Substitutions in a minibinder against a Gemella GrdX family protein

The target was a GrdX family protein from Gemella, or possibly one domain of it.

Target sequence: MKLITNNPRFSKEKFKDIEVEYHDIDYLEVLKKVRDYVHENWEVVTHPLYGSVKPNETIYRSVVIKESTDLDVASINLISEAVGTFEKFRKNKEVPHWTDRVKDDFSVIDHDLLSNAIKRIL

Starting binder: HLSLEETVEIFEELFKMDEKTFLKILNEIAPKKYIGYIKSIYYIVKNHPLSKKTKKQAATLAARIYILGLENQ

Modelled complex:
């Protein structure tokens, strides 16, 4: 399995049976990378928008994916809807100009949410 | 008037409240532009298993957003 993430708190972290793929990219580019993997026969394991922090609030996105033998139609629909939801939120409202301290707080919450989800998967 | 630490303590207590009480108080005290952000943090805290440390970071996040909202009025 892989964790596709732009959260730097994961960049040097190691999980059993999960490879961390960290990129210094924006939220939408994380979703697009997940979409590329899904089209190459990967499945989403966590919902692409997992967590209650919306695209117009946080800058961080982390998604767990796994290899599949076939094209997974459910994963295609989920990632396509996630991209559409992102575009809808960003069309209406951009992320506020958060201070570095607020951004750091968001990264801690994202890290704890996904670390706990990973523990439940493994 | 309140320090960051005092504001964090307030949000730690607010996050223990039921949704109806929390929203009533939040709508009375928070700048309207920022209510939605603080509300989203409340739901994260209520709906997900977070460590004690991360619950404090969530209250700190809410406190910082609240203070930022007051400064931008």
């Amino acid at each position: 399995m892989k964790l596709i993430t732009n959260n730097p708190r994961f960049s040097k972290e190691k999980f059993k049976d999960i490879e961390v793929e960290y990129h210094d990219i924006d939220y939408l580019e994380v979703l697009k990378k997940v979409r590329d993997y899904v089209h190459e026969n990967w499945e989403v394991v966590t919902h692409p928008l997992y967590g209650s922090v919306k695209p117009n609030e946080t800058i961080y996105r982390s998604v767990v994916i796994k290899e599949s033998t076939d094209l997974d139609v459910a994963s295609i629909n989920l990632i396509s809807e996630a991209v559409g939801t992102f575009e809808k939120f960003r069309k209406n409202k951009e992320v506020p100009h958060w201070t570095d301290r607020v951004k750091d707080d968001f990264s801690v919450i994202d890290h704890d949410l996904l670390s706990n989800a990973i523990k439940r998967i493994l | 008037h309140l320090s960051l630490e005092e504001t964090v303590e307030i949000f730690e207590e607010l996050f223990k409240m039921d949704e109806k009480t929390f929203l009533k108080i939040l709508n009375e005290i928070a700048p309207k532009k920022y209510i939605g952000y603080i509300k989203s943090i409340y739901y994260i805290v209520k709906n997900h298993p977070l460590s004690k440390k991360t619950k404090k970071q969530a209250a700190t996040l809410a406190a910082r957003i609240y203070i930022l909202g007051l400064e931008n009025q």

All structures here were computed, and every effect on binding reflects how a modelled interface was judged, with nothing measured.

In the presence of p.Lys32Asn + p.Ile44Leu + p.His48Asn, predicted binding appeared diminished relative to the starting design. The binder's Ile44, in helix 3, had rested against target Leu113, while His48, in the following loop, touched Leu113 and hydrogen-bonded to target Tyr50. Leu44 met target Gly51 instead, and the smaller Asn48 only grazed Tyr50. Binder position 32 had no steady contact either way, and binder Leu68 picked up target Thr99. The lost hydrogen bond and the uncovering of Leu113 were plausible costs, though the substitutions could not be separated.

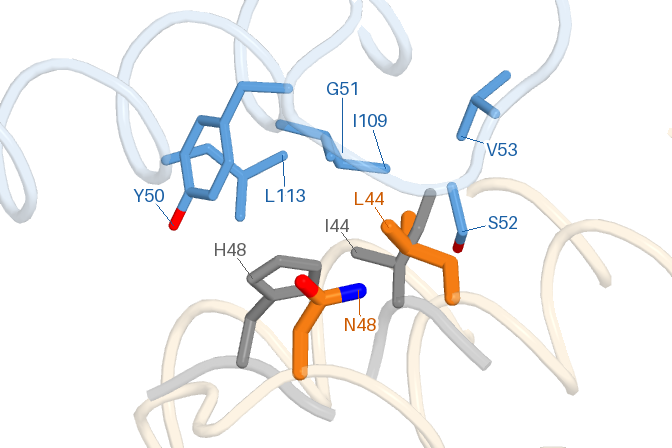
Binder p.Ile44Leu + p.His48Asn near target Tyr50, Gly51 and Leu113, with old side chains gray, new ones orange and target residues blue. In every panel, a dashed line is a polar contact in that particular model; a bond that most other predictions lack is treated as absent in the text.

After p.His48Phe + p.Thr54His, the computed affinity was about the same, so the starting design remained the current lead. Phe48 could not hydrogen-bond to target Tyr50, but its ring lay against Tyr50, Gly51 and Leu113. In helix 4, His54 kept threonine's hydrogen bond to target Asp112 and touched Val108 in place of Ile109, which binder Leu61 also let go. Ring packing may have made up for the missing bond at 48, or the substitutions may have offset each other.

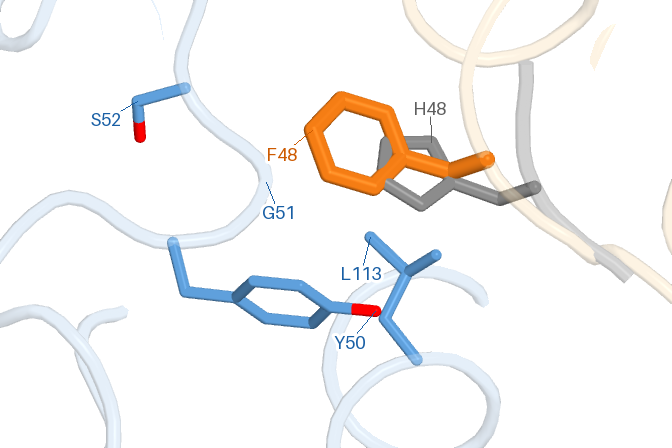
Binder p.His48Phe beside target Tyr50, Gly51, Ser52 and Leu113.

With p.Leu50Val, the binder's modelled hold on the target loosened. The binder's loop residue Leu50 had spanned target Asp112 and Leu113, whereas valine reached only Leu113. Binder His48 gained a contact with target Gly51, but that apparently did not compensate for the shorter side chain.

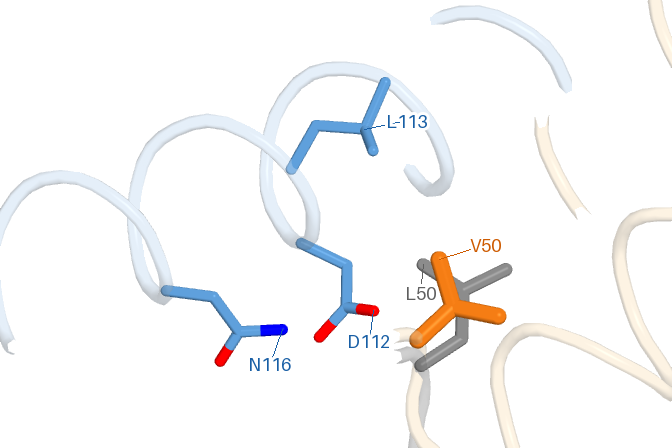
Binder p.Leu50Val beside target Asp112, Leu113 and Asn116.

In terms of predicted binding, p.Leu61Tyr made the binder inferior to the current lead. Leu61, in the binder's helix 4, sat against target Val102, Asp105, Phe106 and Ile109, a largely hydrophobic helical surface. Tyrosine touched the same residues, and binder Ile65 gained Val102, so the contacts did not explain the decline. A flat ring with a polar tip may simply have fitted less well than leucine.

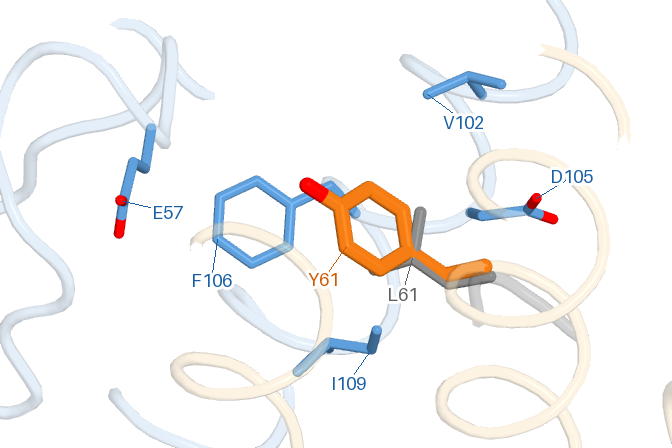
Binder p.Leu61Tyr with target Glu57, Val102, Asp105, Phe106 and Ile109.

The p.Pro49Val + p.Ala58Ser + p.Thr60Ile variant was predicted to reduce affinity sharply, and the complex could no longer be modelled reliably. The binder's Pro49 had made a backbone hydrogen bond to target Asn116, while Ala58 and Thr60 in helix 4 only brushed target Ile109 and Asp105, respectively. Removing proline could have relaxed the loop, and serine put a hydroxyl near a hydrophobic residue, but neither idea was tested alone.

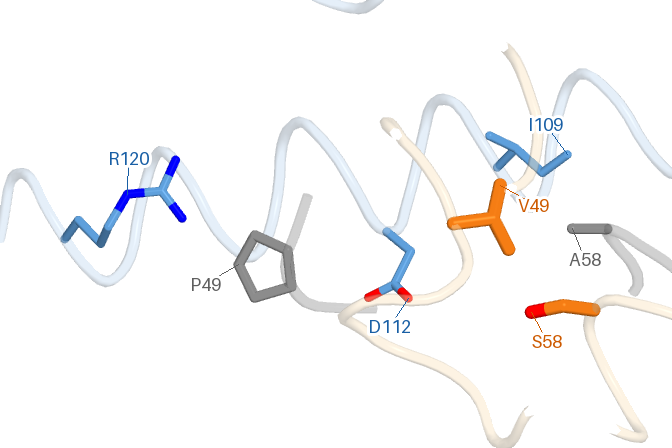
Binder p.Pro49Val + p.Ala58Ser, laid onto the earlier pose, with target Ile109, Asp112 and Arg120.

In the presence of p.Gly36His + p.Leu61Asp, computed binding appeared greatly diminished, with no dependable docking arrangement. The binder's Gly36, in helix 3, had hardly touched target Glu57. The likelier cause was Asp61, which would replace leucine's nonpolar contacts with a negative charge next to target Asp105, although the bulk of His36 could have contributed.

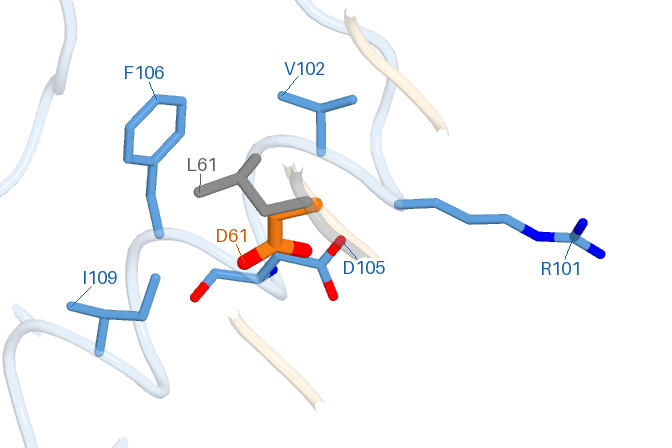
Binder p.Leu61Asp, laid onto the earlier pose, with target Arg101, Val102, Asp105, Phe106 and Ile109.

After p.Ile65Asn, predicted affinity was much lower, and the binder had no convincing placement. Ile65, a turn along helix 4 from Leu61, had leaned on target Trp98, as did binder Tyr34, Tyr37 and Leu68. A polar amide would be costly to bury in that cluster, and might also have unsettled the helix.

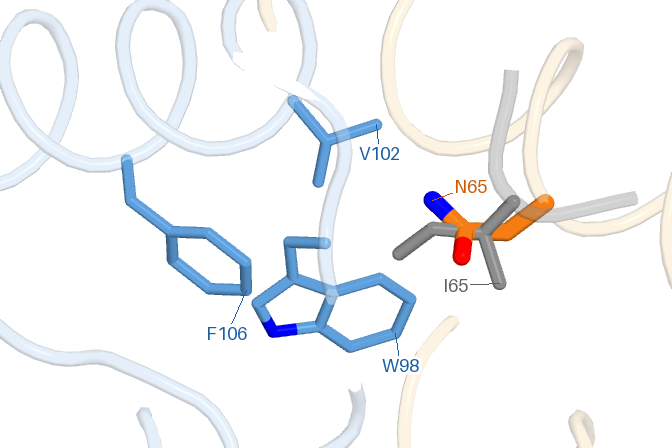
Binder p.Ile65Asn near target Trp98, Val102 and Phe106.

With p.Lys16Glu + p.Lys33Leu, the predicted hold on the target tightened, and this variant became the current lead. Neither binder position, 16 in helix 1 or 33 in a loop, touched the target steadily before or after, so contacts offered no explanation. The lower positive charge or an effect on the binder's own fold might have mattered.

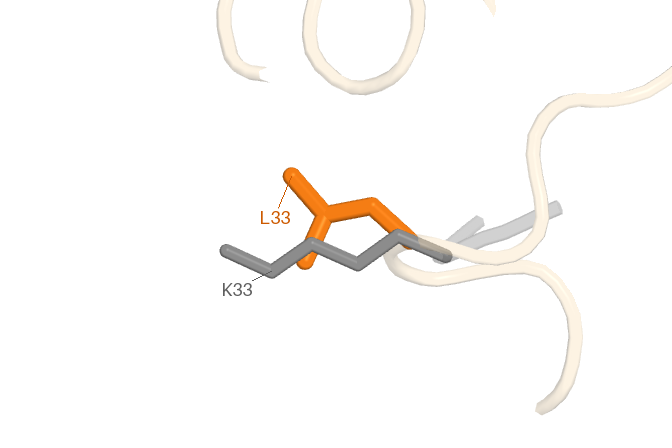
Binder p.Lys33Leu, with no target residue close enough to be drawn.

As modelled, p.Tyr34Phe + p.Tyr37Phe + p.Leu68Phe made a binder far inferior to the current lead. All these binder positions, in a loop, helix 3 and helix 4 respectively, still touched target Trp98. Phe34 lost tyrosine's contact with target Pro96, while Phe37 kept Glu57 and Pro96. So small a shift hardly accounted for so large a drop. The missing hydroxyls, or crowding from the ring at 68, could have been responsible.

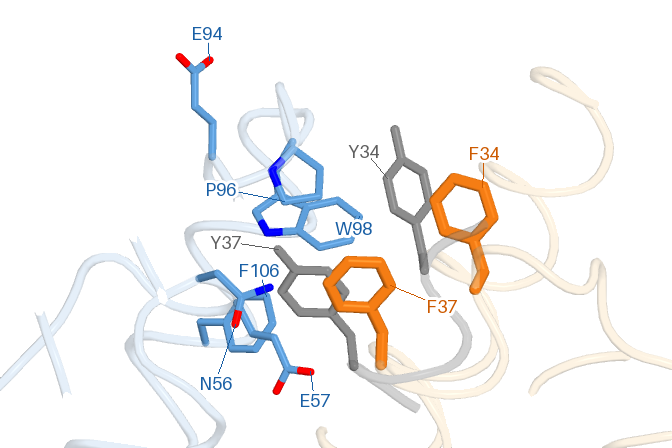
Binder p.Tyr34Phe + p.Tyr37Phe with target residues including Glu57, Pro96 and Trp98.

The p.Gln57Arg variant was computed to be strongly affinity-reducing, leaving the binding pose uncertain. In the current lead, Gln57 in the binder's helix 4 hydrogen-bonded to target Asp105 and lay against Val108. Arginine would ordinarily suit a neighbouring aspartate, so the old contacts gave no clear reason for the result in this sequence.

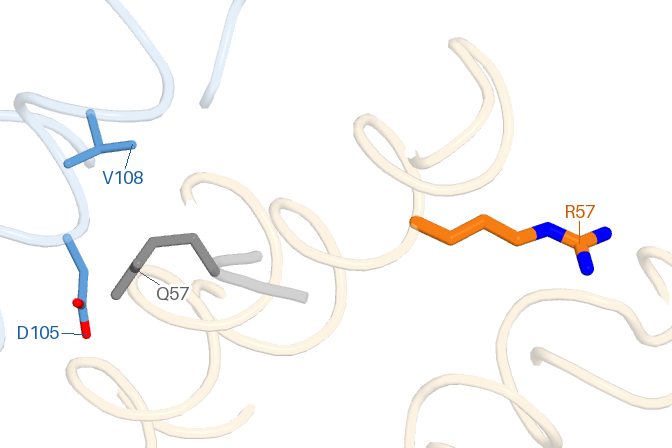
Binder p.Gln57Arg, laid onto the earlier pose, with target Asp105 and Val108.

In the presence of p.Leu61Met, modelled binding appeared much diminished. Methionine kept target Asp105 and Phe106 but lost Val102 and Ile109. Farther away, binder Ser51 lost its hydrogen bonds to target Asp112, and binder Thr54 came off Ile109. Being hydrophobic was evidently not enough at 61, and leucine's branched shape probably helped seat both helix 4 and the preceding loop.

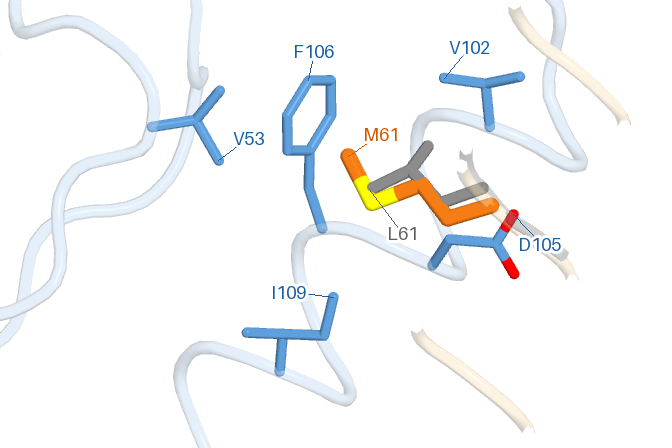
Binder p.Leu61Met with target Val53, Val102, Asp105, Phe106 and Ile109.

After p.Thr60Tyr, the expected affinity was higher, and the substitution joined Glu16 and Leu33 in the current lead. Like threonine, the tyrosine in the binder's helix 4 only skimmed target Asp105, so no new contact explained the gain. Removing a beta-branched residue may have steadied the helix.

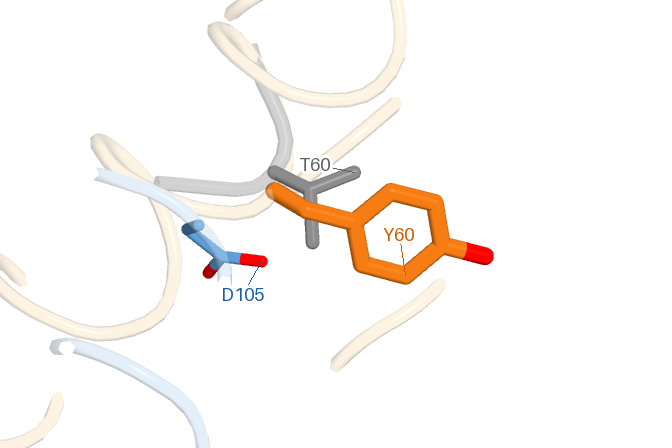
Binder p.Thr60Tyr near target Asp105.

With p.Tyr37Asp + p.Ser40Asp + p.Leu61Glu, the computed hold loosened drastically, and no trustworthy complex emerged. In the binder's helix 3, Tyr37 had covered target Glu57, Pro96 and Trp98, and Ser40 had hydrogen-bonded to Glu57. Leu61 had been touching target Val102, Asp105 and Phe106. The variant gave up nonpolar surface and brought carboxylates toward the acidic Glu57 and Asp105, so repulsion and charge burial were both likely.

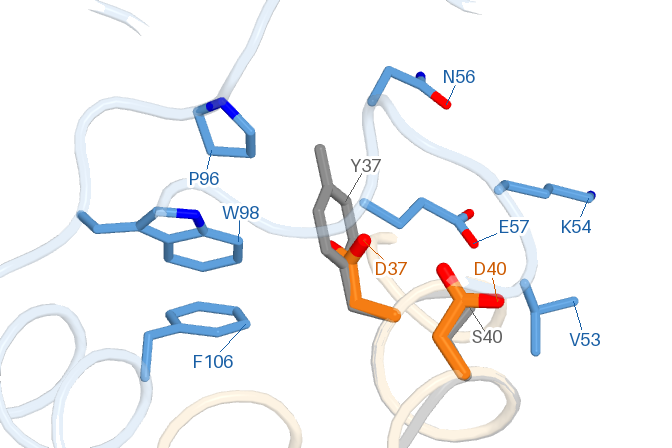
Binder p.Tyr37Asp + p.Ser40Asp, laid onto the earlier pose, with target residues including Lys54, Glu57, Pro96 and Trp98.

For predicted binding, p.Tyr37Phe + p.Ile44Leu + p.His48Asn left the binder far inferior to the current lead. Phe37 kept tyrosine's partners, but Leu44 moved from target Leu113 to Val53 and Ile109. Asn48 still touched Leu113, but gave up target Tyr50 and Gly51 and hydrogen-bonded to Ser52. Binder Tyr43 lost target Val53, binder Leu50 lost Asp112, and Ser51 lost its side-chain bond to Asp112, while Leu68 gained target Thr99. As in the first variant, Leu44 and Asn48 together seemed to disturb the fit around Tyr50 and Leu113, though Phe37 may have shared the blame.

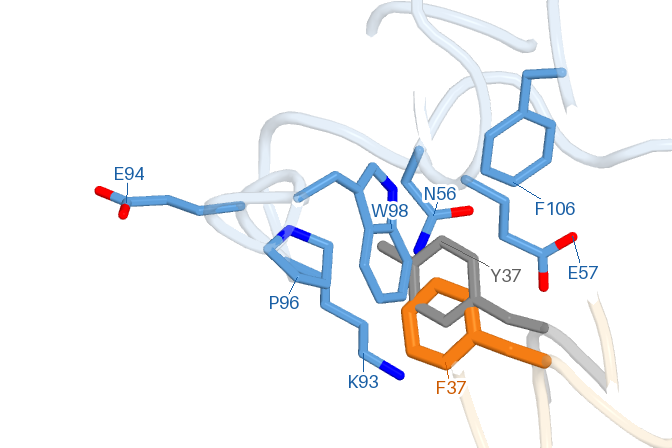
Binder p.Tyr37Phe with target residues including Asn56, Glu57, Pro96 and Trp98.

The p.Ser51Arg variant was predicted to cut affinity severely, with no well-defined pose. The binder's loop residue Ser51 had held target Asp112 through both backbone and side-chain hydrogen bonds. Arginine offered an opposite charge, but was presumably too long to reproduce that close-range arrangement.

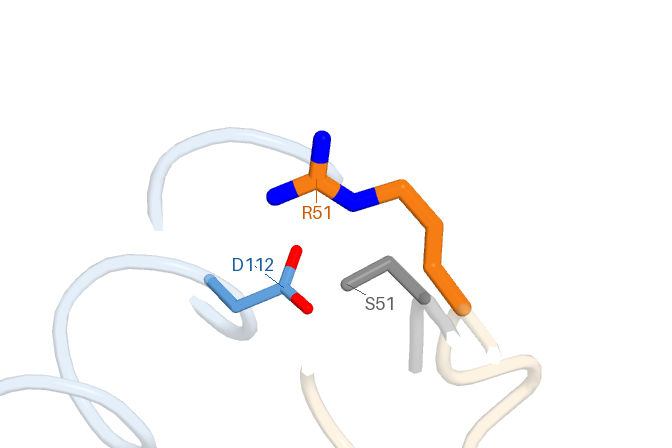
Binder p.Ser51Arg, laid onto the earlier pose, with target Asp112.

In the presence of p.Thr7Ile + p.Gln57Arg + p.Tyr66Phe, predicted binding appeared enhanced, and the variant became the current lead. Where binder Gln57 had hydrogen-bonded to target Asp105, Arg57 formed salt bridges with Asp104 and Asp105 and kept Val108, despite approaching the like-charged target Arg9. Binder Tyr37 also gained a hydrogen bond to the backbone of target Asn56. Binder positions 7, in helix 1, and 66, in helix 4, had no steady target contact before or after. Since p.Gln57Arg had fared very badly on its own, its effect apparently depended on the background. Ile7, Phe66 or the previously adopted Tyr60 may have helped position it, but no single substitution could take the credit.

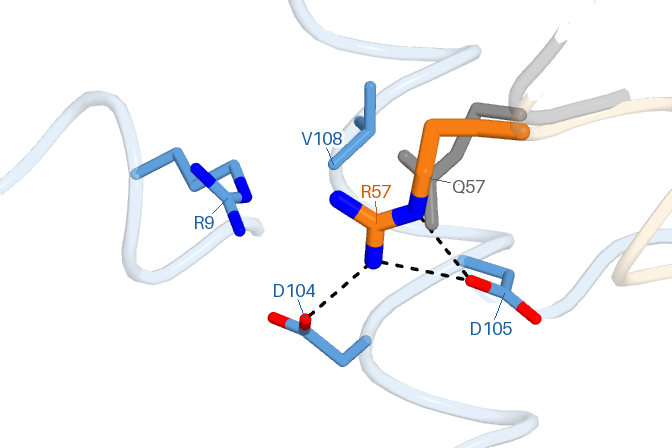
Binder p.Gln57Arg with target Arg9, Asp104, Asp105 and Val108.

That variant was the best overall, carrying p.Thr7Ile + p.Lys16Glu + p.Lys33Leu + p.Gln57Arg + p.Thr60Tyr + p.Tyr66Phe. It had a confidently modelled interface and was predicted to bind far better than the starting design.

Final binder: HLSLEEIVEIFEELFEMDEKTFLKILNEIAPKLYIGYIKSIYYIVKNHPLSKKTKKRAAYLAARIFILGLENQ

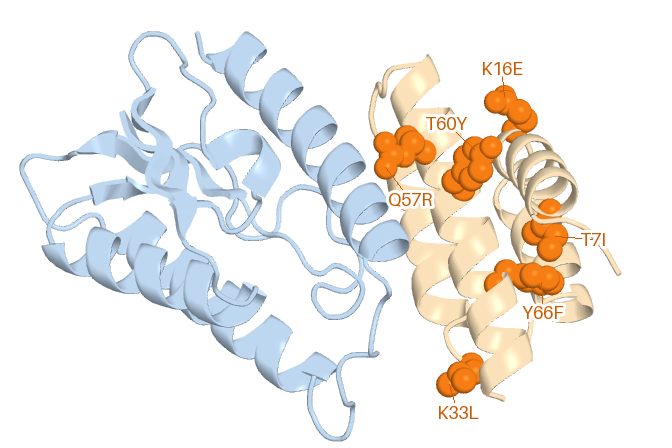
The final complex, with the target pale blue, the binder pale orange and side chains that differ from the start shown as orange spheres.

The predictions favored keeping the hydrophobic centre intact. Binder position 61 wanted leucine against target Val102 and Phe106, with tyrosine and methionine both worse. Position 65 needed a nonpolar side chain such as isoleucine beside target Trp98, with binder Tyr34, Tyr37 and Leu68 completing that cluster. Around target Tyr50 and Leu113, the favored binder residues were Ile44, the full reach of Leu50 and a ring at 48, where phenylalanine was tolerated alongside His54. Binder Pro49, bonded to target Asn116, was safest left alone.

For the target's acidic residues, the predictions favored well-placed partners from the binder: Ser40 for Glu57, Ser51 and Thr54 for Asp112, Arg64 for Asp105 and, in a suitable background only, Arg57 for Asp104 and Asp105. They argued against arginine at 51, asparagine at 65, the pairing of Leu44 with Asn48, and acidic residues at 37, 40 and 61, although those acids were tried only in combinations. Most of the retained substitutions had little or no target contact, so the modelled gains came with the core contacts preserved and the binder changed around them.